# Swapping side chains on a minibinder for a bacterial cell wall hydrolase

Target, a cell wall hydrolase from a Rhodospirillaceae bacterium: MSVTSLIAGTLMLATSAEATLISNPDIFCLSHAIYWETRGVEAQGASMVGEVVLNRVEHEEFPNTVCDVVNQPWQFAASSAMGAPIIEPQAFDDSVRVAIDTYLSGDPDNDALFFINSSVGMPNWARTLQVVGRYGDHVFLTFRDQ

Starting binder, 65 residues: DEEDEDLSTLEGRAARLRRLQRRRKERAEEKEARLAAQGLTQREINEFLSSGDKMDDFLEWVDRR

Folding the sequences together gives this model.
């Protein structure tokens, strides 16, 4: 096995694999949801934002695709910020990494469907929900069981 | 499919992504079929998915602006 063969093979795999990961619509929209909500701060909170999106995709009350969930009006900051310039490129790169890791982990091990910033207090709409967890500045919630 | 999903490599991560995306697409089709079988039109499905607590979310979002 020559060095030339390893380099050529590595380049082809990285280019094809990079395109699959970076240009994938699910990763694109998931990354934007994470970026505009967290800026990549608080890795666990960032992951949980992504998990809310993935849980919504599987839930009958929400749209069927990652991009449709993220683009629902008034649900995520990304829905109004999509297409805006990325001002913090490192924070965006961190958000892409979190999005990929979250997506590749499979189905989330929780049923979080909502989140709020804990500094805002408990809004009236959240009073009918149950708390799943708290990570950094965010509280994550889901529907109550009967 | 028998792709190697070695997550320490970019190719393995891409293979995992393709498999998971396929699975999620299949589940989305099953969800849509269940809603359609309940007699809901696509418009009704979209309105159902957009209503309820989502209006409360919208009002809270507006209040924070």
């Amino acid at each position: 096995m020559s060095v030339t063969s390893l380099i050529a093979g590595t380049l082809m795999l990285a280019t094809s694999a990079e395109a699959t990961l970076i240009s994938n619509p699910d990763i694109f929209c998931l990354s934007h949801a994470i970026y505009w909500e967290t800026r990549g701060v608080e890795a666990q909170g960032a992951s949980m934002v992504g998990e809310v999106v993935l849980n919504r995709v599987e839930h009958e009350e929400f749209p069927n695709t990652v991009c449709d969930v993220v683009n629902q009006p008034w649900q995520f900051a990304a829905s109004s910020a999509m297409g805006a310039p990325i001002i913090e490129p490192q924070a965006f790169d961190d958000s892409v990494r979190v999005a990929i890791d979250t997506y590749l982990s499979g189905d989330p091990d929780n049923d979080a469907l909502f989140f709020i910033n804990s500094s805002v207090g408990m809004p009236n709409w959240a009073r009918t929900l149950q708390v799943v967890g708290r990570y950094g500045d965010h509280v994550f919630l889901t529907f109550r069981d009967q | 499919d028998e792709e190697d999903e070695d997550l320490s490599t970019l190719e393995g991560r891409a293979a995992r992504l393709r498999r998971l995306q396929r699975r999620r697409k299949e589940r989305a089709e099953e969800k849509e079929a269940r809603l359609a079988a309940q007699g809901l039109t696509q418009r009704e499905i979209n309105e159902f998915l957009s209503s309820g607590d989502k209006m409360d979310d919208f009002l809270e979002w507006v209040d924070r602006r």

At the start, the binder's first helix lies across a nonpolar patch of the target that includes Leu21, Ile27, Tyr103 and Leu104, and continues toward the acidic Asp107, Glu58 and Glu60. All structures and binding effects described here are computed, not measured in a laboratory.

Each mutant is compared with the parent sequence, meaning the best design up to that point. Swaps are always in the binder.

## R24Y

Arg24, in helix 1, rests against the target's Leu54 and Tyr103 and hydrogen-bonds to the backbone of Gly106. Can tyrosine take its place?

Result: Predicted affinity is far lower, and the mutant has no reliable docked position. A rigid ring probably cannot reproduce arginine's combination of a flexible stem and a hydrogen-bonding tip.

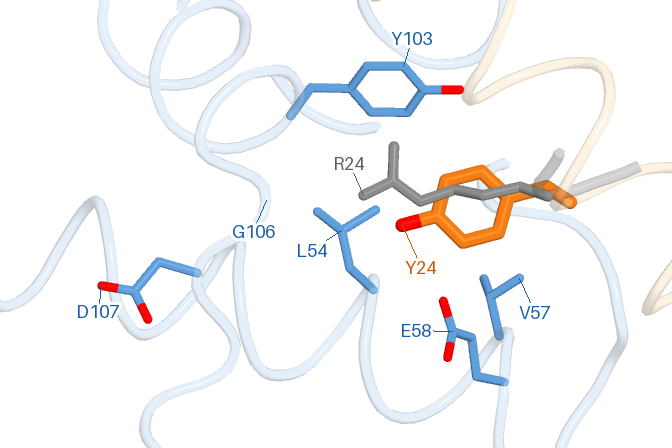
R24Y near target Leu54, Tyr103 and Gly106, with the old side chain in gray, the new one in orange and target residues in blue. The close-ups each come from a single predicted structure, whose polar contacts are dashed; only those that persist from model to model count as bonds in the text.

## R13Y

Earlier in helix 1, Arg13 forms a salt bridge with target Asp101 and leans on Leu104. What does tyrosine do here?

Result: This is a much poorer predicted binder, with no dependable pose. The swap removes a charge and adds a bulky ring, and either could be responsible.

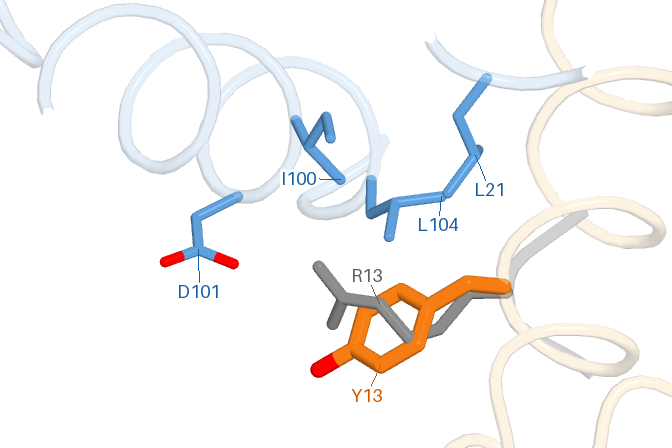
R13Y beside target Leu21, Asp101 and Leu104.

## Q42M

Gln42, in helix 2, makes no lasting contact with the target. How does nonpolar methionine compare?

Result: The mutant comes out ahead in the prediction and becomes the parent sequence. Met42 lies against target Pro63, whose ring plausibly suits a flexible, greasy partner. Binder Leu49, Met55 and Val62 also gain contacts, with target Gln72, Trp125 and Glu61 respectively, suggesting that the binder's later half settles more closely.

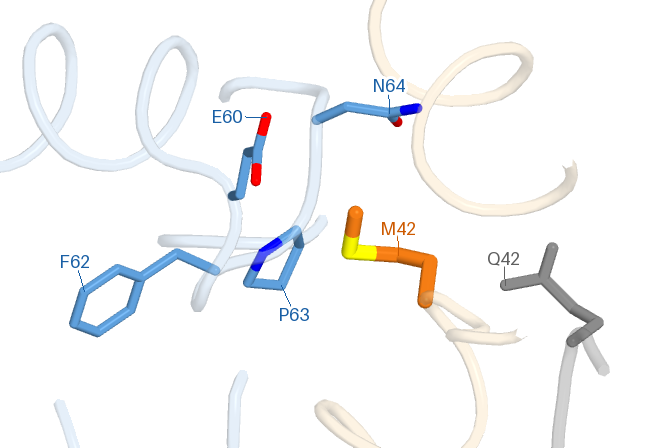
Q42M near target Phe62, Pro63 and Asn64, with the old binder overlaid on the new pose.

## N46A

Asn46, also in helix 2, touches target Pro63 and hydrogen-bonds to Gln72. What happens when it is trimmed to alanine?

Result: The swap is predicted to be deleterious. Ala46 holds neither contact, presumably because it is too short and has no amide. Binder Arg23 also loses a salt bridge to target Asp107, and binder Leu59 and Val62 lose contact with target Trp125 and Phe143.

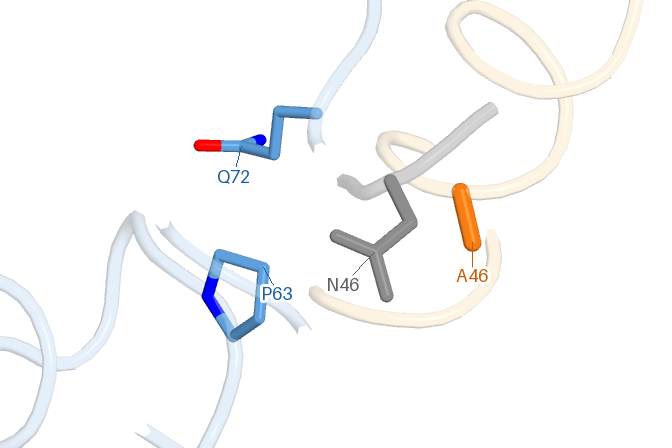
N46A with target Pro63 and Gln72.

## A14V

Ala14, in helix 1, only grazes target Leu21. Does the larger valine make a difference?

Result: Predicted affinity is about the same, so the parent sequence stays. Val14 meets target Ala17 and Thr20, but the added contact brings no evident advantage.

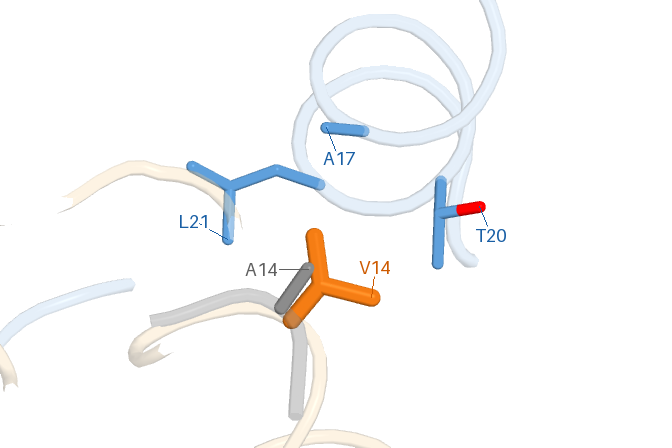
A14V near target Ala17, Thr20 and Leu21.

## R13F

Arg13 still pairs with target Asp101 and touches Leu104. How does phenylalanine, a ring without tyrosine's hydroxyl, fare?

Result: It falls far behind in the prediction, and no convincing pose emerges. Since both rings behave alike, the hydroxyl is unlikely to be tyrosine's problem. A stiff aromatic group may sit poorly here.

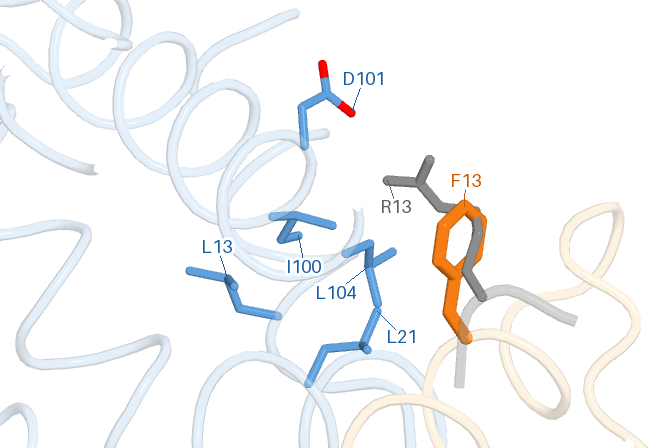
R13F among target Leu13, Leu21, Asp101 and Leu104.

## R27E and L35P

In helix 1, Arg27 forms salt bridges with target Glu58 and Asp107, while Leu35 rests on target Glu60. What follows when they become glutamate and proline?

Result: Predicted affinity drops sharply, and the binder cannot be placed with confidence. Glu27 would face two like charges, and proline tends to disrupt a helix from within. Either could do the damage, and this mutant cannot separate them.

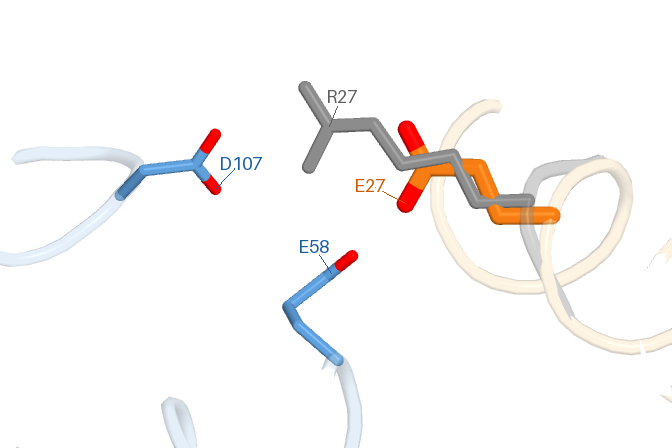
R27E with target Glu58 and Asp107.

## L20F and R23H

Leu20 sits against target Tyr103, Leu104 and Gly106, and Arg23, a turn further along helix 1, pairs with target Asp107. How do phenylalanine and histidine perform together?

Result: The mutant is a poorer predicted binder. Phe20 keeps leucine's partners, whereas His23 makes no steady contact, and binder Arg24 picks up a salt bridge to Asp107. Shorter, mostly uncharged histidine may be the weak point, though a cost from the larger Phe20 cannot be excluded.

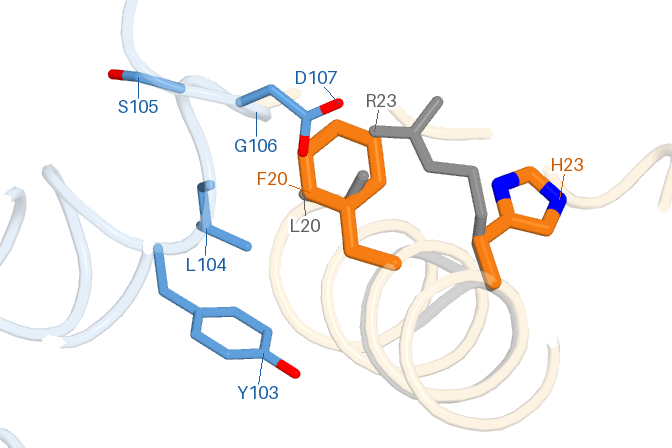
L20F and R23H near target Tyr103, Leu104, Gly106 and Asp107.

## L59F

Leu59, in helix 3, nestles among target Phe114, Trp125, Leu129 and Phe143. What does phenylalanine do in this largely aromatic setting?

Result: The swap is predicted to be neutral and is not kept. Phe59 touches the same residues, while binder Val62 loses contact with target Phe143. The patch appears to accept either hydrophobic side chain.

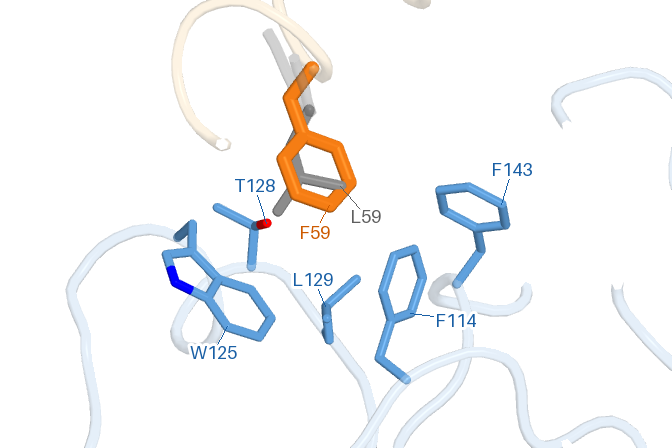
L59F among target Phe114, Trp125, Leu129 and Phe143.

## G52V

Gly52, at the start of helix 3, only brushes target Trp74. What if it gains a valine side chain?

Result: The prediction is essentially level, and glycine stays. Val52 lies against Trp74 and makes a backbone hydrogen bond to it. Losses elsewhere may offset this, as binder Arg13 gives up its salt bridge to target Asp101 and binder Leu49 leaves target Gln72.

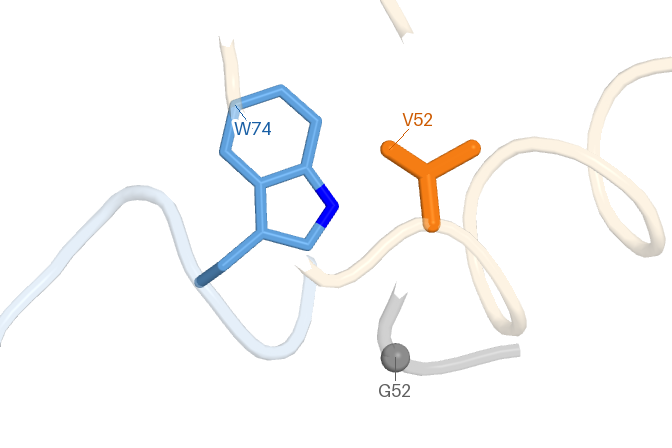
G52V beside target Trp74, with the old binder overlaid on the new pose.

## G52P

The same Gly52, with its glancing approach to target Trp74, now becomes proline. How does that compare?

Result: This is a better predicted binder and the new parent sequence, carrying Q42M and G52P. Pro52 packs against Trp74. Binder Leu10 also reaches target Ala14, and binder Arg65 pairs with target Glu60. Valine touches Trp74 too, so proline's edge may come from stiffening the start of a helix, where it is usually well tolerated.

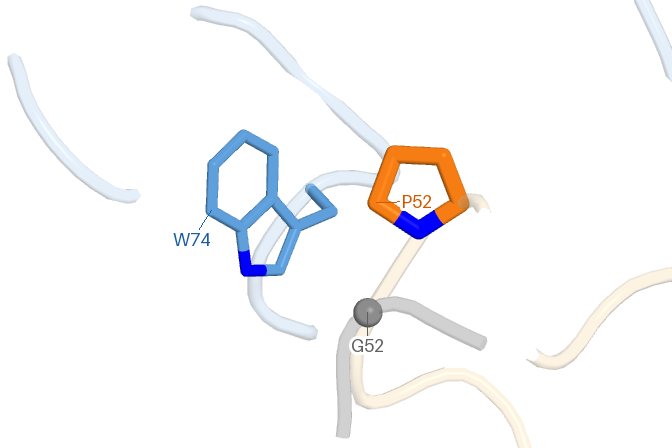
G52P beside target Trp74, with the old binder superimposed on the new pose.

## L17Q

Leu17, in helix 1, is surrounded by target Leu21, Asn24, Ile27, Tyr103 and Leu104. Can polar glutamine fill this space?

Result: Predicted affinity is much lower, with no trustworthy pose. Leucine probably acts as a hydrophobic anchor, and burying an amide among these mostly nonpolar neighbors would be costly.

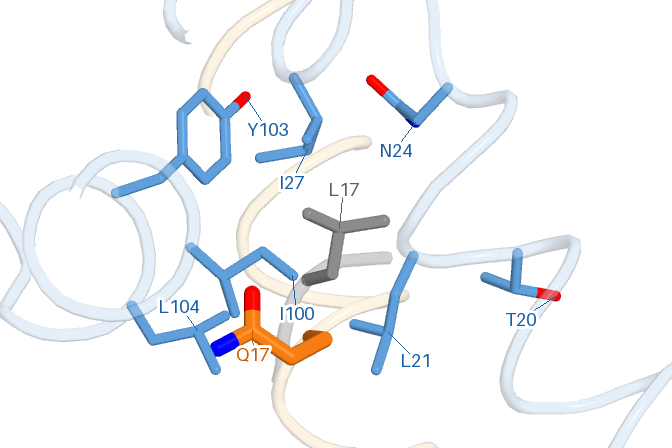
L17Q amid target Leu21, Asn24, Ile27, Tyr103 and Leu104, with the mutant overlaid on the earlier design's pose.

## R13E

In the current parent sequence, Arg13 touches target Leu21 and Leu104 and pairs with Asp101. What does reversing its charge do?

Result: The swap is predicted to be strongly deleterious. Glu13 still touches Leu104 but brings a negative charge close to Asp101, and repulsion is the likely cause. Other helix 1 contacts vanish too, including binder Gln21's hydrogen bond to target Asp26 and binder Arg24's contact with target Leu54.

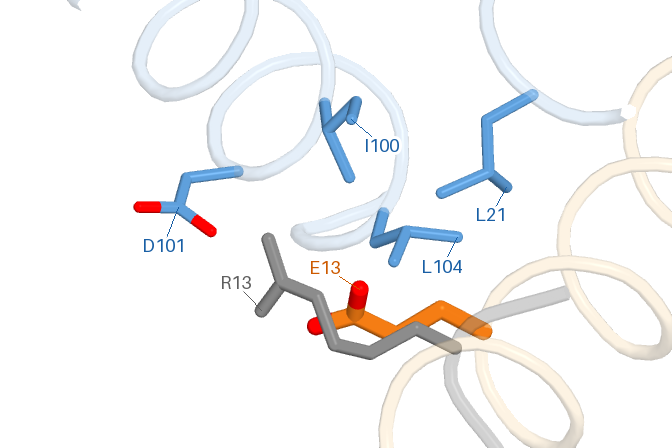
R13E near target Leu21, Asp101 and Leu104.

## S50K and V62L

Ser50, in the loop before helix 3, makes a backbone hydrogen bond to target Trp74. Val62, within helix 3, touches target Glu61 and Phe143. What comes of substituting lysine and leucine, respectively?

Result: The pair comes out behind in the prediction. Lys50 keeps the hydrogen bond and adds contact with target Pro73, while Leu62 keeps valine's partners, so the local contacts do not explain the decline. Helix 2 may shift, since binder Met42 loses target Asn64 and binder Ile45 loses target Phe62.

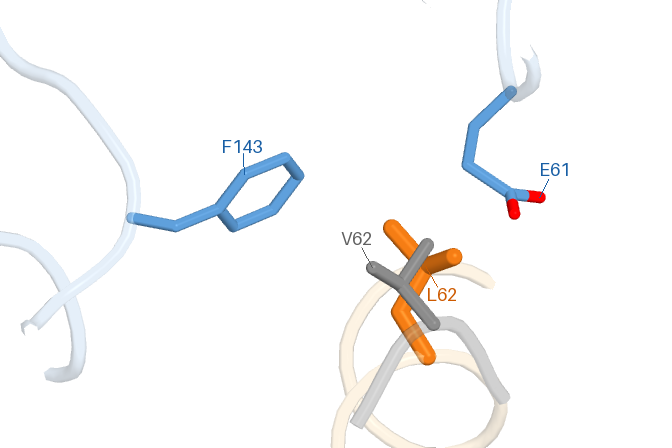
V62L with target Glu61 and Phe143.

## I45L and M55W

Ile45, in helix 2, lies on target Phe62 and Pro63. Met55, in helix 3, lies on target Phe114 and Trp125. Do leucine and tryptophan suit these places?

Result: Predicted affinity is lower. Neither new side chain holds a steady contact, and binder Ser50 and Pro52 both lose touch with target Trp74. Both swaps stay hydrophobic, so shape probably matters, although the effect cannot be assigned to either one.

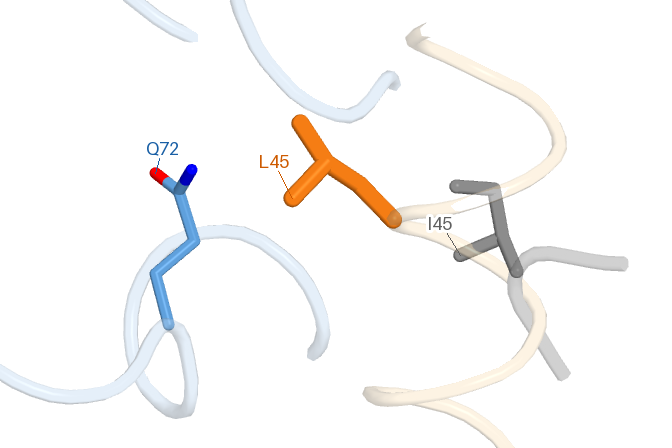
I45L near target Gln72, with the old binder overlaid on the new pose.

## R13Q and R43D

Arg13 contacts target Leu21, Leu104 and Asp101, whereas Arg43, in helix 2, has no regular partner on the target. What happens when they become glutamine and aspartate?

Result: The combination is predicted to be beneficial, and both swaps join the parent sequence. Gln13 keeps the two leucine contacts without the salt bridge, and Asp43 remains unengaged. The bridge thus appears dispensable, at least in this pairing, and a slim, uncharged side chain may be enough at position 13. The contacts do not explain the gain, and neither swap can be credited alone.

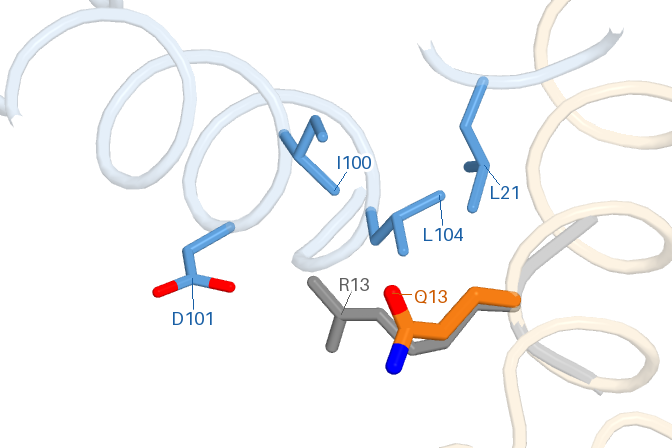
R13Q beside target Leu21, Asp101 and Leu104.

## Q13W

Gln13 now rests on target Leu21 and Leu104. How does tryptophan fare in its place?

Result: The mutant is a poorer predicted binder. Trp13 touches more of the target, adding Ala17 and Ile100, and binder Leu10 gains target Ala17. However, binder Glu11 loses that same alanine, and binder Ala14 loses both it and target Thr20. The bulky ring may displace its neighbors, consistent with the poor showing of tyrosine and phenylalanine here.

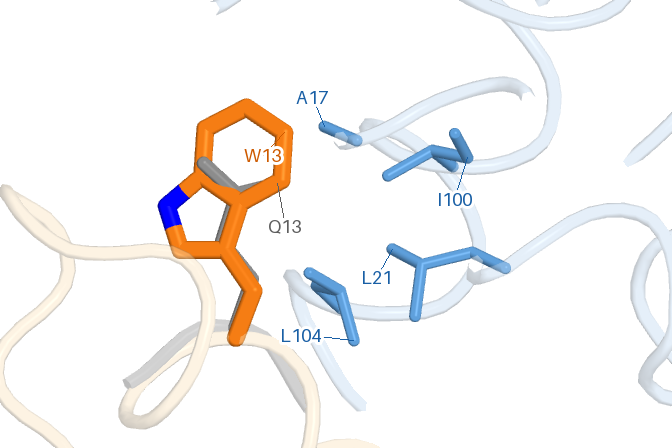
Q13W among target Ala17, Leu21, Ile100 and Leu104.

## S51F

Ser51, in the loop before helix 3, makes only marginal contact with target Trp74. What does phenylalanine do next to this aromatic residue?

Result: It lands far behind in the prediction. Phe51 hardly engages Trp74 either. Binder Ile45, Leu49 and Ser50 gain contacts, but binder Leu35 and Gln38 lose target Glu60, and binder Met42 loses target Asn64. The ring may rearrange the loop at the expense of neighboring helices, though the size of the drop is hard to explain from contacts alone.

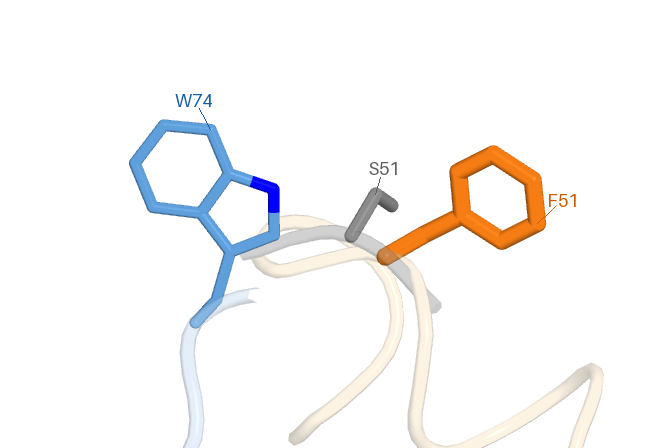
S51F beside target Trp74.

## L49M

Leu49, in the same loop, touches target Phe62 and Gln75. Does methionine change anything?

Result: Predicted affinity is about unchanged, and leucine stays. Met49 keeps both partners and adds a backbone hydrogen bond to Gln75. The two similarly sized nonpolar side chains seem interchangeable here.

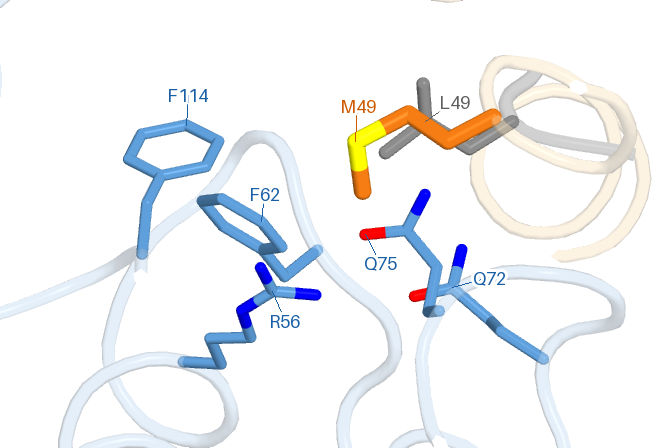
L49M near target Phe62 and Gln75.

## The final design and what this target favors

The best design carries R13Q, Q42M, R43D and G52P. It is a far better predicted binder than the starting sequence, with a confidently modelled interface.

Final binder: DEEDEDLSTLEGQAARLRRLQRRRKERAEEKEARLAAQGLTMDEINEFLSSPDKMDDFLEWVDRR

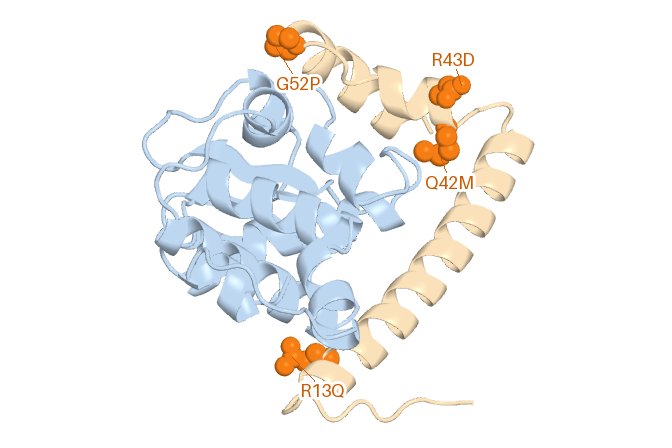
The whole final complex, with the target in pale blue, the binder in pale orange and side chains that differ from the start as orange spheres.

Along binder helix 1, the predictions favor leucine at 17 and 20 against the target's Tyr103 and Leu104, followed by Arg24 and Arg27 facing the target's Gly106 backbone, Asp107 and Glu58. Binder Lys31 hydrogen-bonds to the target backbone from Val57 to Pro63, and binder Arg34 pairs with target Glu60, though neither is tested by a swap. Binder position 13 does best with a slim, flexible side chain, either arginine or, alongside R43D, glutamine.

Beyond that helix, the predictions favor binder Met42, Ile45 and Asn46 around target Pro63, and a proline opening helix 3 against target Trp74. Hydrophobic side chains at binder positions 55, 58, 59 and 62 cover target Phe114, Trp125 and Phe143. Binder positions 14, 49 and 59 tolerate the conservative nonpolar swaps tried.

The predictions argue against an aromatic or acidic residue at binder position 13, glutamine at 17, tyrosine at 24, alanine at 46 and phenylalanine at 51. Acid at 27 and proline at 35 are also suspect, although tried only together. Extra contact at one position is no guarantee of higher predicted affinity, particularly when contacts are lost elsewhere.